# Nanobody design against a gamma-glutamylcyclotransferase

Target, a gamma-glutamylcyclotransferase from Hyphomicrobiales: MPLYFAYGANMDVAAMTTRCPKSRPLGLARLAGRRFIVMEAGYASVVRDTRTFVHGLLWDLALSDTPALDRYEEVSHGLYRKAVLPVSRRPAGFVQALIYIGSSAREGAPKSGYLENVIASARALGLPALYISHLESLLPTRC

Starting nanobody (VHH): EVQLVESGGGVVQPGGSLRLSCVASRITVSKYMMAWYRQTPGNQRDWLATILVNGNTYYADSVKGRFTVSRDNAKNTVYLQMNSLRPEDTALYYCRDGNYGYWGQGTLVTVSS

Co-folded model of the target and the binder:
């Protein structure tokens, strides 16, 4: 079964379990050399940045769930593309994981409520406090 | 470094109950997702239940409604309450931390008449 690294909406275990009912959460991982952004479309992506990590949740993705996940990420419409990249787990080691990377590296405002839900999921998973503060810095400052 | 110690396994009749404990050291169970798995000989470890930092719980379909995961932060302990046990629940049961990926040594549960 392929491994899948979720760094955005699919860190929500309840929503992901509904979307991918045969897949299971494994634990935390991180992607080196990338930075979390909100892309112009208002959803999460990652861009190259050698100084930073993206934190997320590793899934044991059932092959039968892959079509539903691809539909959710709108791969056929070019919103996200699939890649396989190494992610690190503790105590040590890398695993190759499927990741969905947004089609644009241009940053923009998050869709209403979207980033708040990503942040809530990050807290529920226990991602590092400094990383969560970085995510919070991407929220619109107003109103 | 991190240690997870499961206990509470034993022999029980079908329909019975057991409560497993997982005592952690050098990791704070309230700061990370924690999970229970089980393994029968010759098979992969099967995921059973997860408890998140915020207290939300999730279960595999095979145990939903029968098993309950919980934790006691003061004792740094995660529990698995297993009710309505069946012979197919016979297995070695493990806890696992969701951040570092450490496993415990396991505790054996045997369900037999």
């Amino acid at each position: 079964m392929p491994l899948y690294f979720a760094y955005g909406a699919n860190m929500d275990v309840a929503a992901m379990t509904t979307r991918c009912p045969k897949s299971r959460p494994l634990g935390l991982a991180r992607l080196a050399g990338r930075r979390f952004i909100v892309m112009e479309a208002g959803y999460a992506s990652v861009v190259r940045d050698t100084r930073t990590f993206v934190h997320g949740l590793l899934w044991d993705l059932a092959l039968s769930d892959t079509p539903a996940l691809d539909r959710y990420e709108e791969v056929s419409h070019g919103l996200y593309r699939k890649a396989v990249l190494p992610v690190s787990r503790r105590p040590a080691g890398f695993v190759q994981a499927l990741i969905y990377i947004g089609s644009s590296a241009r940053e923009g405002a998050p869709k209403s409520g979207y980033l708040e839900n990503v942040i809530a999921s990050a807290r529920a998973l226990g991602l590092p406090a400094l990383y969560i503060s970085h995510l919070e810095s991407l929220l619109p400052t107003r109103c | 470094e991190v240690q997870l110690v499961e206990s509470g396994g034993g022999v029980v009749q079908p329909g019975g109950s057991l409560r497993l404990s997982c005592v952690a050291s050098r990791i704070t169970v309230s700061k990370y997702m924690m999970a229970w798995y089980r393994q029968t000989p010759g098979n992969q470890r099967d995921w059973l239940a997860t408890i998140l930092v915020n207290g939300n719980t999730y279960y595999a379909d095979s145990v939903k409604g029968r098993f309950t995961v919980s934790r006691d932060n003061a004792k740094n302990t995660v529990y698995l309450q297993m009710n309505s046990l069946r012979p197919e629940d016979t297995a070695l049961y493990y806890c696992r931390d969701g951040n570092y990926g450490y496993w415990g040594q396991g505790t054996l549960v045997t369900v037999s008449s």

The site on the target comprised a strand from R24 to L28, a helical patch around V13, A14, T17, A124 and L125, and the loop residues R90, P91 and G126. Residues are numbered sequentially along each chain, not by an antibody scheme.

In the starting binder, M33 of CDR1 and framework W47 lay against the strand. CDR2 covered the helical patch with L52, V53, N54 and Y58, while CDR3 reached target L28, R90 and P91. Backbone hydrogen bonds joined binder V53 to target A124 and binder G98 to target L28.

The structures and outcomes here are computed predictions, not measurements, and real binding may differ. Each trial applied changes to the incumbent, the best design up to that point.

## Trial 1: V53→E/N54→I/Y100→G

With V53→E/N54→I/Y100→G, predicted binding was much weaker than for the starting design. Binder V53 had rested against target L125 and G126, N54 against A124, and Y100 against R90. The variant could not be placed reliably, so its contacts were unknown. Putting a charge beside a nonpolar patch and removing an aromatic ring were both plausible costs.

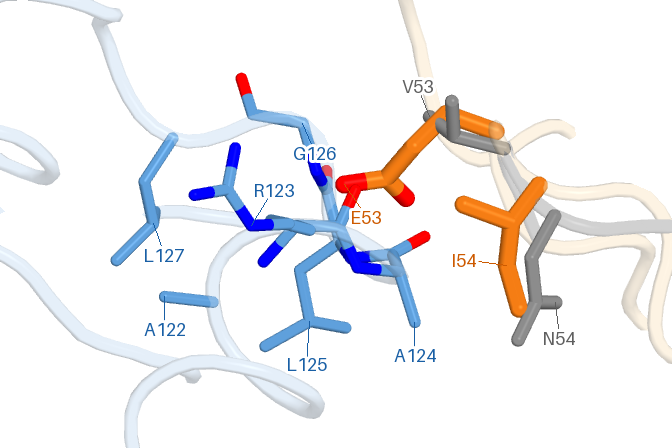
V53→E/N54→I overlaid on the incumbent's pose near target A124, L125 and G126, with old side chains gray, new ones orange and target residues blue. Only one of the repeated predictions is pictured each time, with dashes for its possible hydrogen bonds; the discussion ignores those that don't recur across predictions.

## Trial 2: K31→L/N99→Y

K31→L/N99→Y weakened predicted binding. Binder K31 had no lasting contact, and leucine there only grazed target G126. Tyrosine at 99 met target L28 just as asparagine had, so its larger surface found no new partner. Meanwhile binder M33 lost target G27 and binder V53 lost target G126, suggesting that the pair disturbed the surrounding fit.

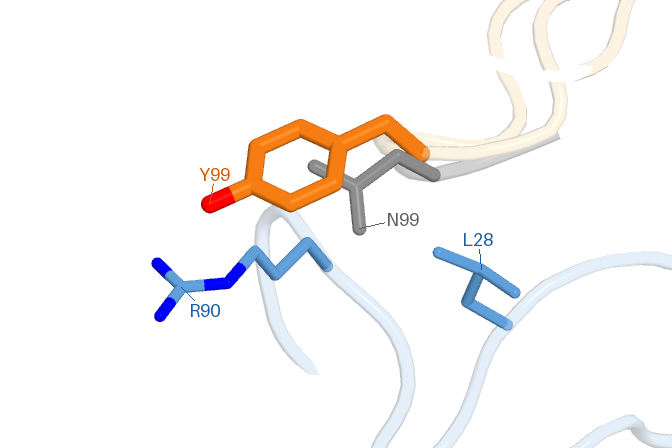
N99→Y beside target L28 and R90.

## Trial 3: N54→R/Y58→R

The changes N54→R/Y58→R made predicted binding far weaker. The old side chains had touched small nonpolar target residues: A124 for N54, and V13 and A14 for Y58. No dependable pose emerged for the variant, but long, charged arginines were probably a poor match for that surface.

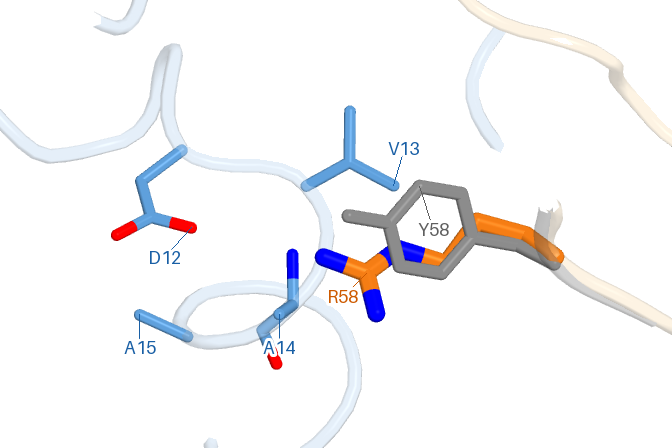
Y58→R superimposed on the incumbent's pose, with target D12, V13, A14 and A15.

## Trial 4: Y58→N/Y100→F

Y58→N/Y100→F also gave much weaker predicted binding. A short polar amide replaced the ring covering target V13 and A14, while the ring beside target R90 lost only its hydroxyl. The former was the larger chemical change, though with the binder's position uncertain, neither could be singled out.

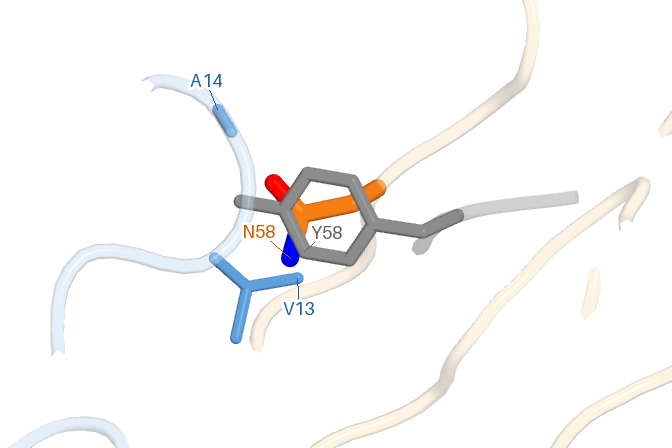
Y58→N with target V13 and A14.

## Trial 5: N54→S/R96→K/Y100→R

After N54→S/R96→K/Y100→R, predicted binding weakened sharply. Binder R96 had already been close to the like charge of target R89, and lysine kept that charge. Arginine at 100 added another where tyrosine had met target R90, and serine shortened the side chain next to target A124. Repulsion was a reasonable suspect, although there was no trustworthy pose to check it against.

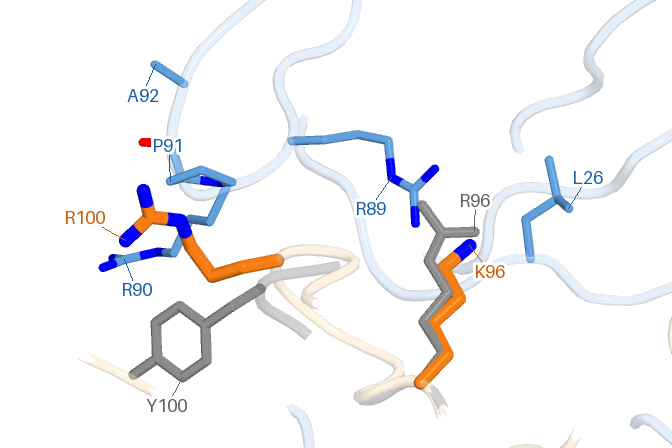
Y100→R/R96→K laid over the incumbent's pose near target L26, R89, R90 and P91.

## Trial 6: T50→F/N54→L/G98→Y

The variant T50→F/N54→L/G98→Y was predicted to bind more weakly. Binder T50 had only brushed target P25, N54 had touched target A124, and G98 had bonded to the backbone of target L28. Two rigid aromatic rings may have been hard to fit near the strand, but the new contacts could not be established.

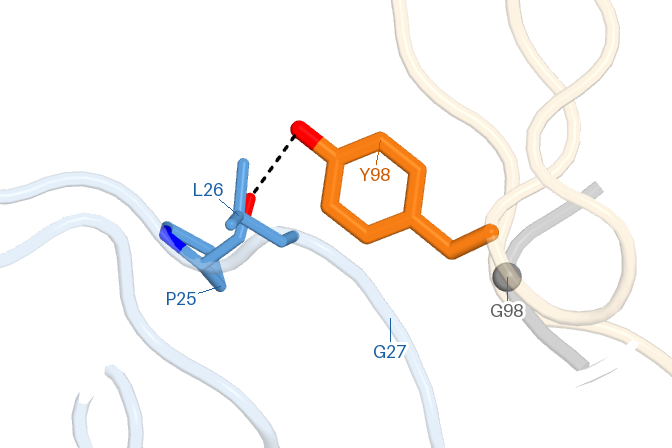
G98→Y alongside target P25, L26 and G27.

## Trial 7: K31→T/V53→L

K31→T/V53→L led to weaker predicted binding, leaving the starting design as the incumbent. Binder K31 had lacked a steady partner, whereas V53 had bonded to target A124 and leaned on L125 and G126. Leucine preserved the nonpolar character, and the variant's placement was unresolved, so the contacts did not explain the loss.

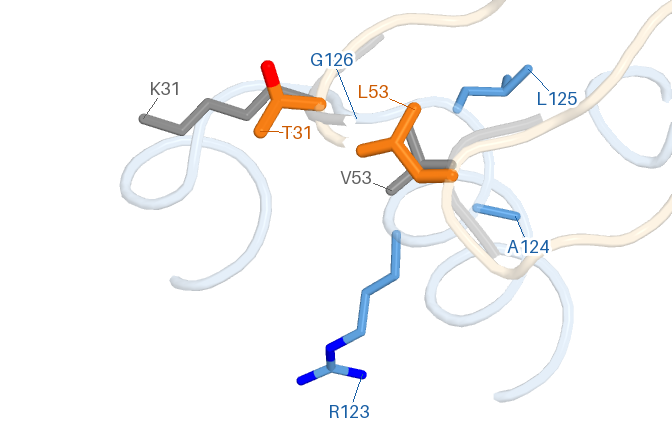
V53→L/K31→T near target R123, A124, L125 and G126.

## Trial 8: G98→M/N99→T

With G98→M/N99→T, predicted binding was much stronger, and this variant became the incumbent. Methionine kept glycine's backbone hydrogen bond to target L28 and added a side chain lying along target P25, L26 and G27. Threonine at 99 maintained the contact with L28. Elsewhere, binder R96 gained a hydrogen bond to the backbone of target L26, and binder M33 exchanged target L57 for L28 and L125.

A flexible, unbranched methionine can follow the contour of a strand, and it probably filled space that glycine had left empty. The two changes were not tested separately, so threonine may have contributed too.

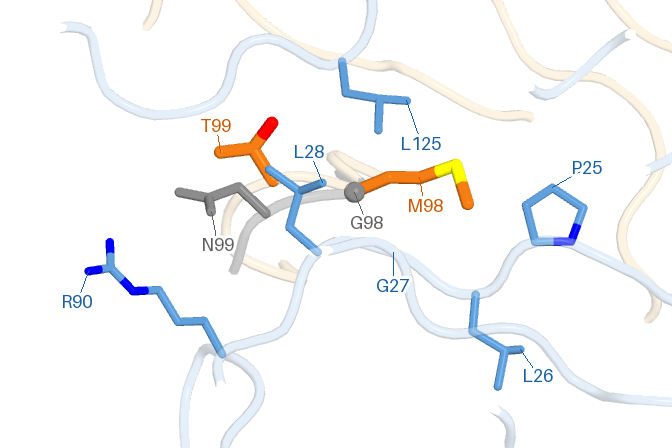
G98→M/N99→T with the target strand from P25 to L28, plus R90 and L125.

## Trial 9: Y100→I/G101→Q

Y100→I/G101→Q left predicted binding weaker than that of the new incumbent. Binder G101 had only skimmed target R90 and P91. Glutamine lay against target R89 and R90 and formed hydrogen bonds to R89 and to the backbones of L28 and R90. Isoleucine, however, gave up most of tyrosine's contact with R90. That loss, or the loss of glycine's flexibility, may have outweighed the added hydrogen bonds.

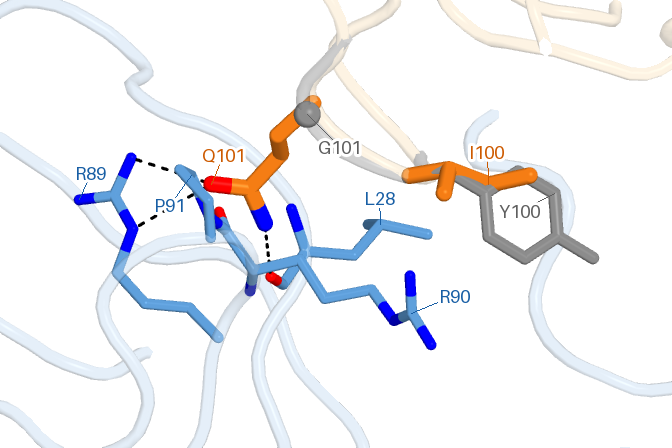
G101→Q/Y100→I among target L28, R89, R90 and P91.

## Trial 10: L52→D/Y58→V

L52→D/Y58→V strengthened predicted binding, and both changes were carried forward. Binder L52 had touched target V13 and A124, of which aspartate kept only A124. Valine at 58 retained tyrosine's contacts with target V13 and A14 and also reached T17. Binder M33 lost its contact with target L28, and binder N54 eased away from target A124.

A compact nonpolar residue at 58 seemed to suit this helix, consistent with the poor results for variants carrying arginine or asparagine there. The contacts gave no clear account of what aspartate contributed.

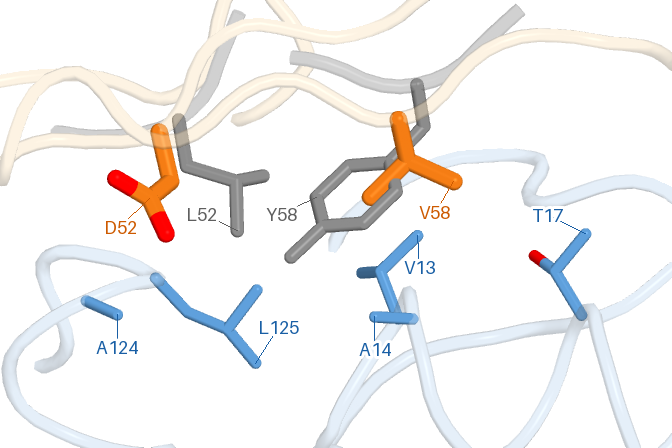
Y58→V/L52→D with target V13, A14, T17, A124 and L125.

## Trial 11: N54→A/Y59→F

Following N54→A/Y59→F, predicted binding was about the same, and the incumbent stayed. Alanine dropped the faint contact that N54 still made with target A124. Phenylalanine, like tyrosine before it, hardly reached target T17. Both positions appeared peripheral in this design.

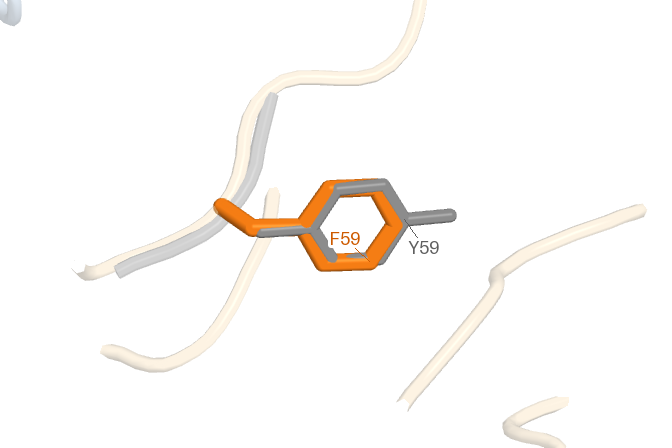
Y59→F, with no target residue near enough to be drawn.

## Trial 12: M33→F/V53→L

M33→F/V53→L made little difference to predicted binding and was not adopted. Phenylalanine kept methionine's contact with target L125 and added V13. Leucine preserved valine's backbone bond and packing with target A124 and added G126. The patch apparently had room for these larger nonpolar residues, but the extra contacts brought no net benefit.

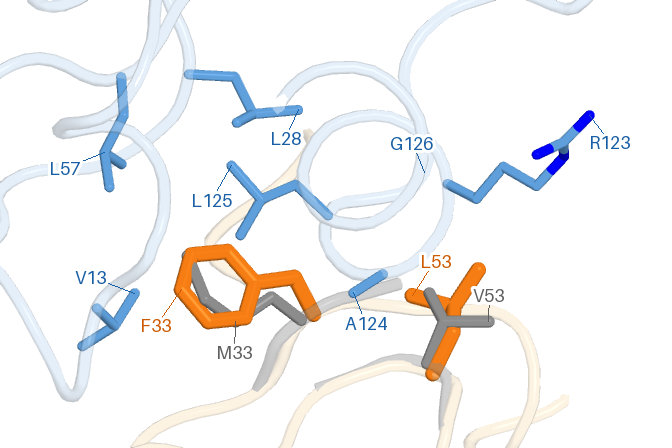
V53→L/M33→F near target V13, L28, A124, L125 and G126.

## Trial 13: V53→M/Y100→E

For V53→M/Y100→E, predicted binding came out weaker. Methionine held on to target A124 as valine had and extended to G126, while glutamate replaced tyrosine's packing against target R90 with a salt bridge. Binder T99 gained a hydrogen bond to the backbone of target L125, but binder M98 lost target G27. A poorer fit along the strand was possible, though these mostly favorable contacts did not readily explain the result.

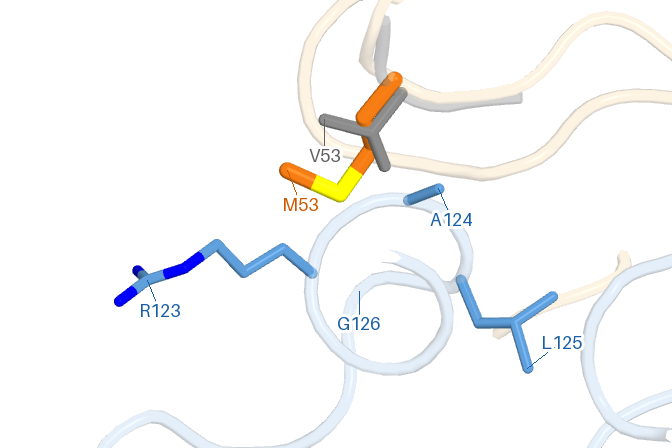
V53→M beside target R123, A124, L125 and G126.

## Trial 14: Y32→R/R96→F/Y100→E

Y32→R/R96→F/Y100→E produced stronger predicted binding and replaced the incumbent. Glutamate lay against target R90, as tyrosine had, and also formed a salt bridge with it. Phenylalanine at 96 gave up arginine's hydrogen bond to target L26 and made only glancing contact with L26 and G27. Arginine at 32 just reached target L125, where tyrosine had made no steady contact. Binder M33 gained target V13 and binder W47 gained target T17, while binder M98 lost target L26.

Removing a positive charge from CDR3 and adding a negative one plausibly suited target R89 and R90. Since Y100→E also appeared in the unsuccessful trial 13, the salt bridge alone could not take the credit.

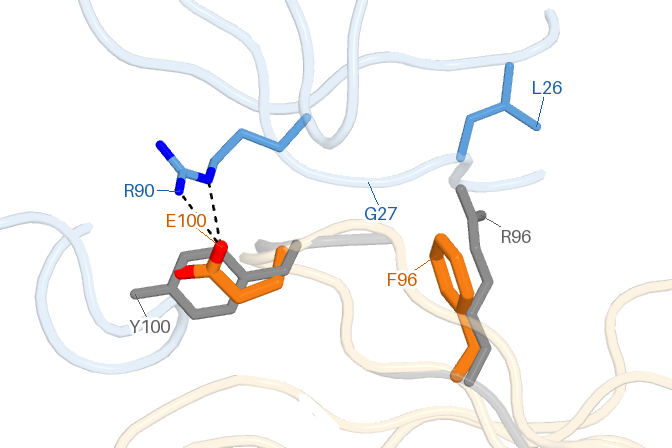
Y100→E/R96→F with target L26, G27 and R90.

## Trial 15: R32→F/D52→M/G101→D

R32→F/D52→M/G101→D weakened predicted binding greatly. Phenylalanine lost arginine's slight contact with target L125. Methionine at 52 kept target A124 and added V13, while binder M33 shifted from target V13 to L28. Binder V53 moved its packing from target A124 to G126, and binder N54 regained A124. Aspartate at 101, where glycine had hardly engaged, formed a salt bridge with target R89 and pressed against R90 and P91.

These contacts did not account for so large a loss. Rearrangement at the helical patch, or strain in CDR3 without its glycine, may have been involved.

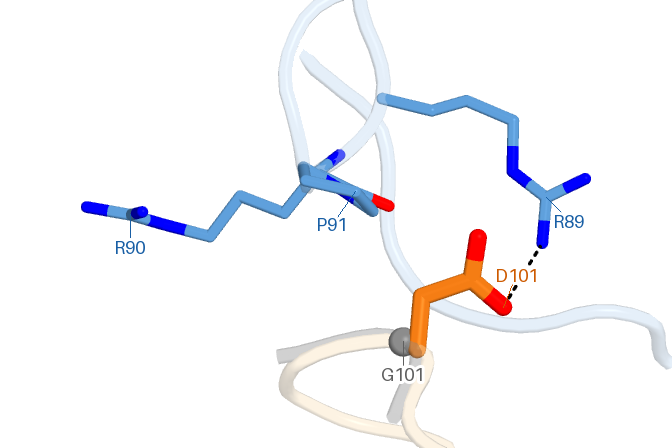
G101→D next to target R89, R90 and P91.

## Trial 16: D52→R/G101→R/Y102→F

With D52→R/G101→R/Y102→F, predicted binding was far weaker, and the incumbent was kept. Binder D52 had contacted target A124, G101 had sat at the edge of target R90 and P91, and Y102 had rested on P91. The variant had no well-defined position on the target. Added positive charge, especially near target R89 and R90, was a plausible cause, as was the loss of glycine.

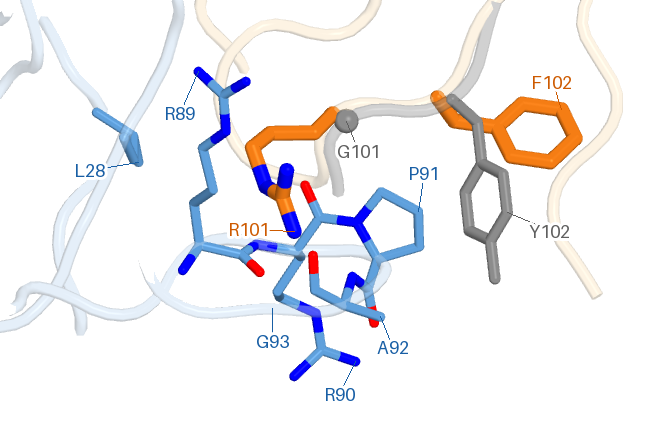
G101→R/Y102→F overlaid on the incumbent's pose near target L28, R89, R90 and P91.

## The final design

The best design came from trial 14 and carried Y32→R/L52→D/Y58→V/R96→F/G98→M/N99→T/Y100→E. Its predicted binding was much stronger than that of the starting nanobody, and its interface was modelled with confidence.

Final sequence: EVQLVESGGGVVQPGGSLRLSCVASRITVSKRMMAWYRQTPGNQRDWLATIDVNGNTVYADSVKGRFTVSRDNAKNTVYLQMNSLRPEDTALYYCFDMTEGYWGQGTLVTVSS

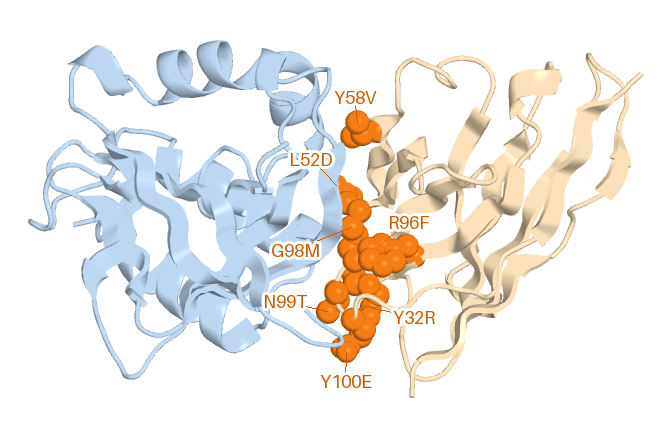
The whole final complex, with the target pale blue, the binder pale orange and the side chains that differ from the start as orange spheres.

## What this target wants from a binder

Along the target strand, the predictions favored a backbone hydrogen bond to L28 with nonpolar packing beside it. Binder M98 supplied both, and its introduction with T99 gave the largest gain. The framework helped, with W47 against target T17, R24 and P25, and Y37 bonded to the backbone of P25.

At the helical patch, they favored modest nonpolar side chains: binder M33 against target V13 and L125, V58 against V13 and A14, and V53 with its backbone bond to A124. Binder D52 was accommodated beside A124, and enlarging 33 and 53 together added nothing.

Near the target's basic loop, they favored a CDR3 without positive charge, with E100 paired to target R90 and Y102 resting on P91.

The predictions argued against arginine at binder positions 100 or 101, polar or charged residues at 58, and replacing G101, even when the replacement added hydrogen bonds or a salt bridge. Because every trial combined changes, these preferences remain inferences about individual positions.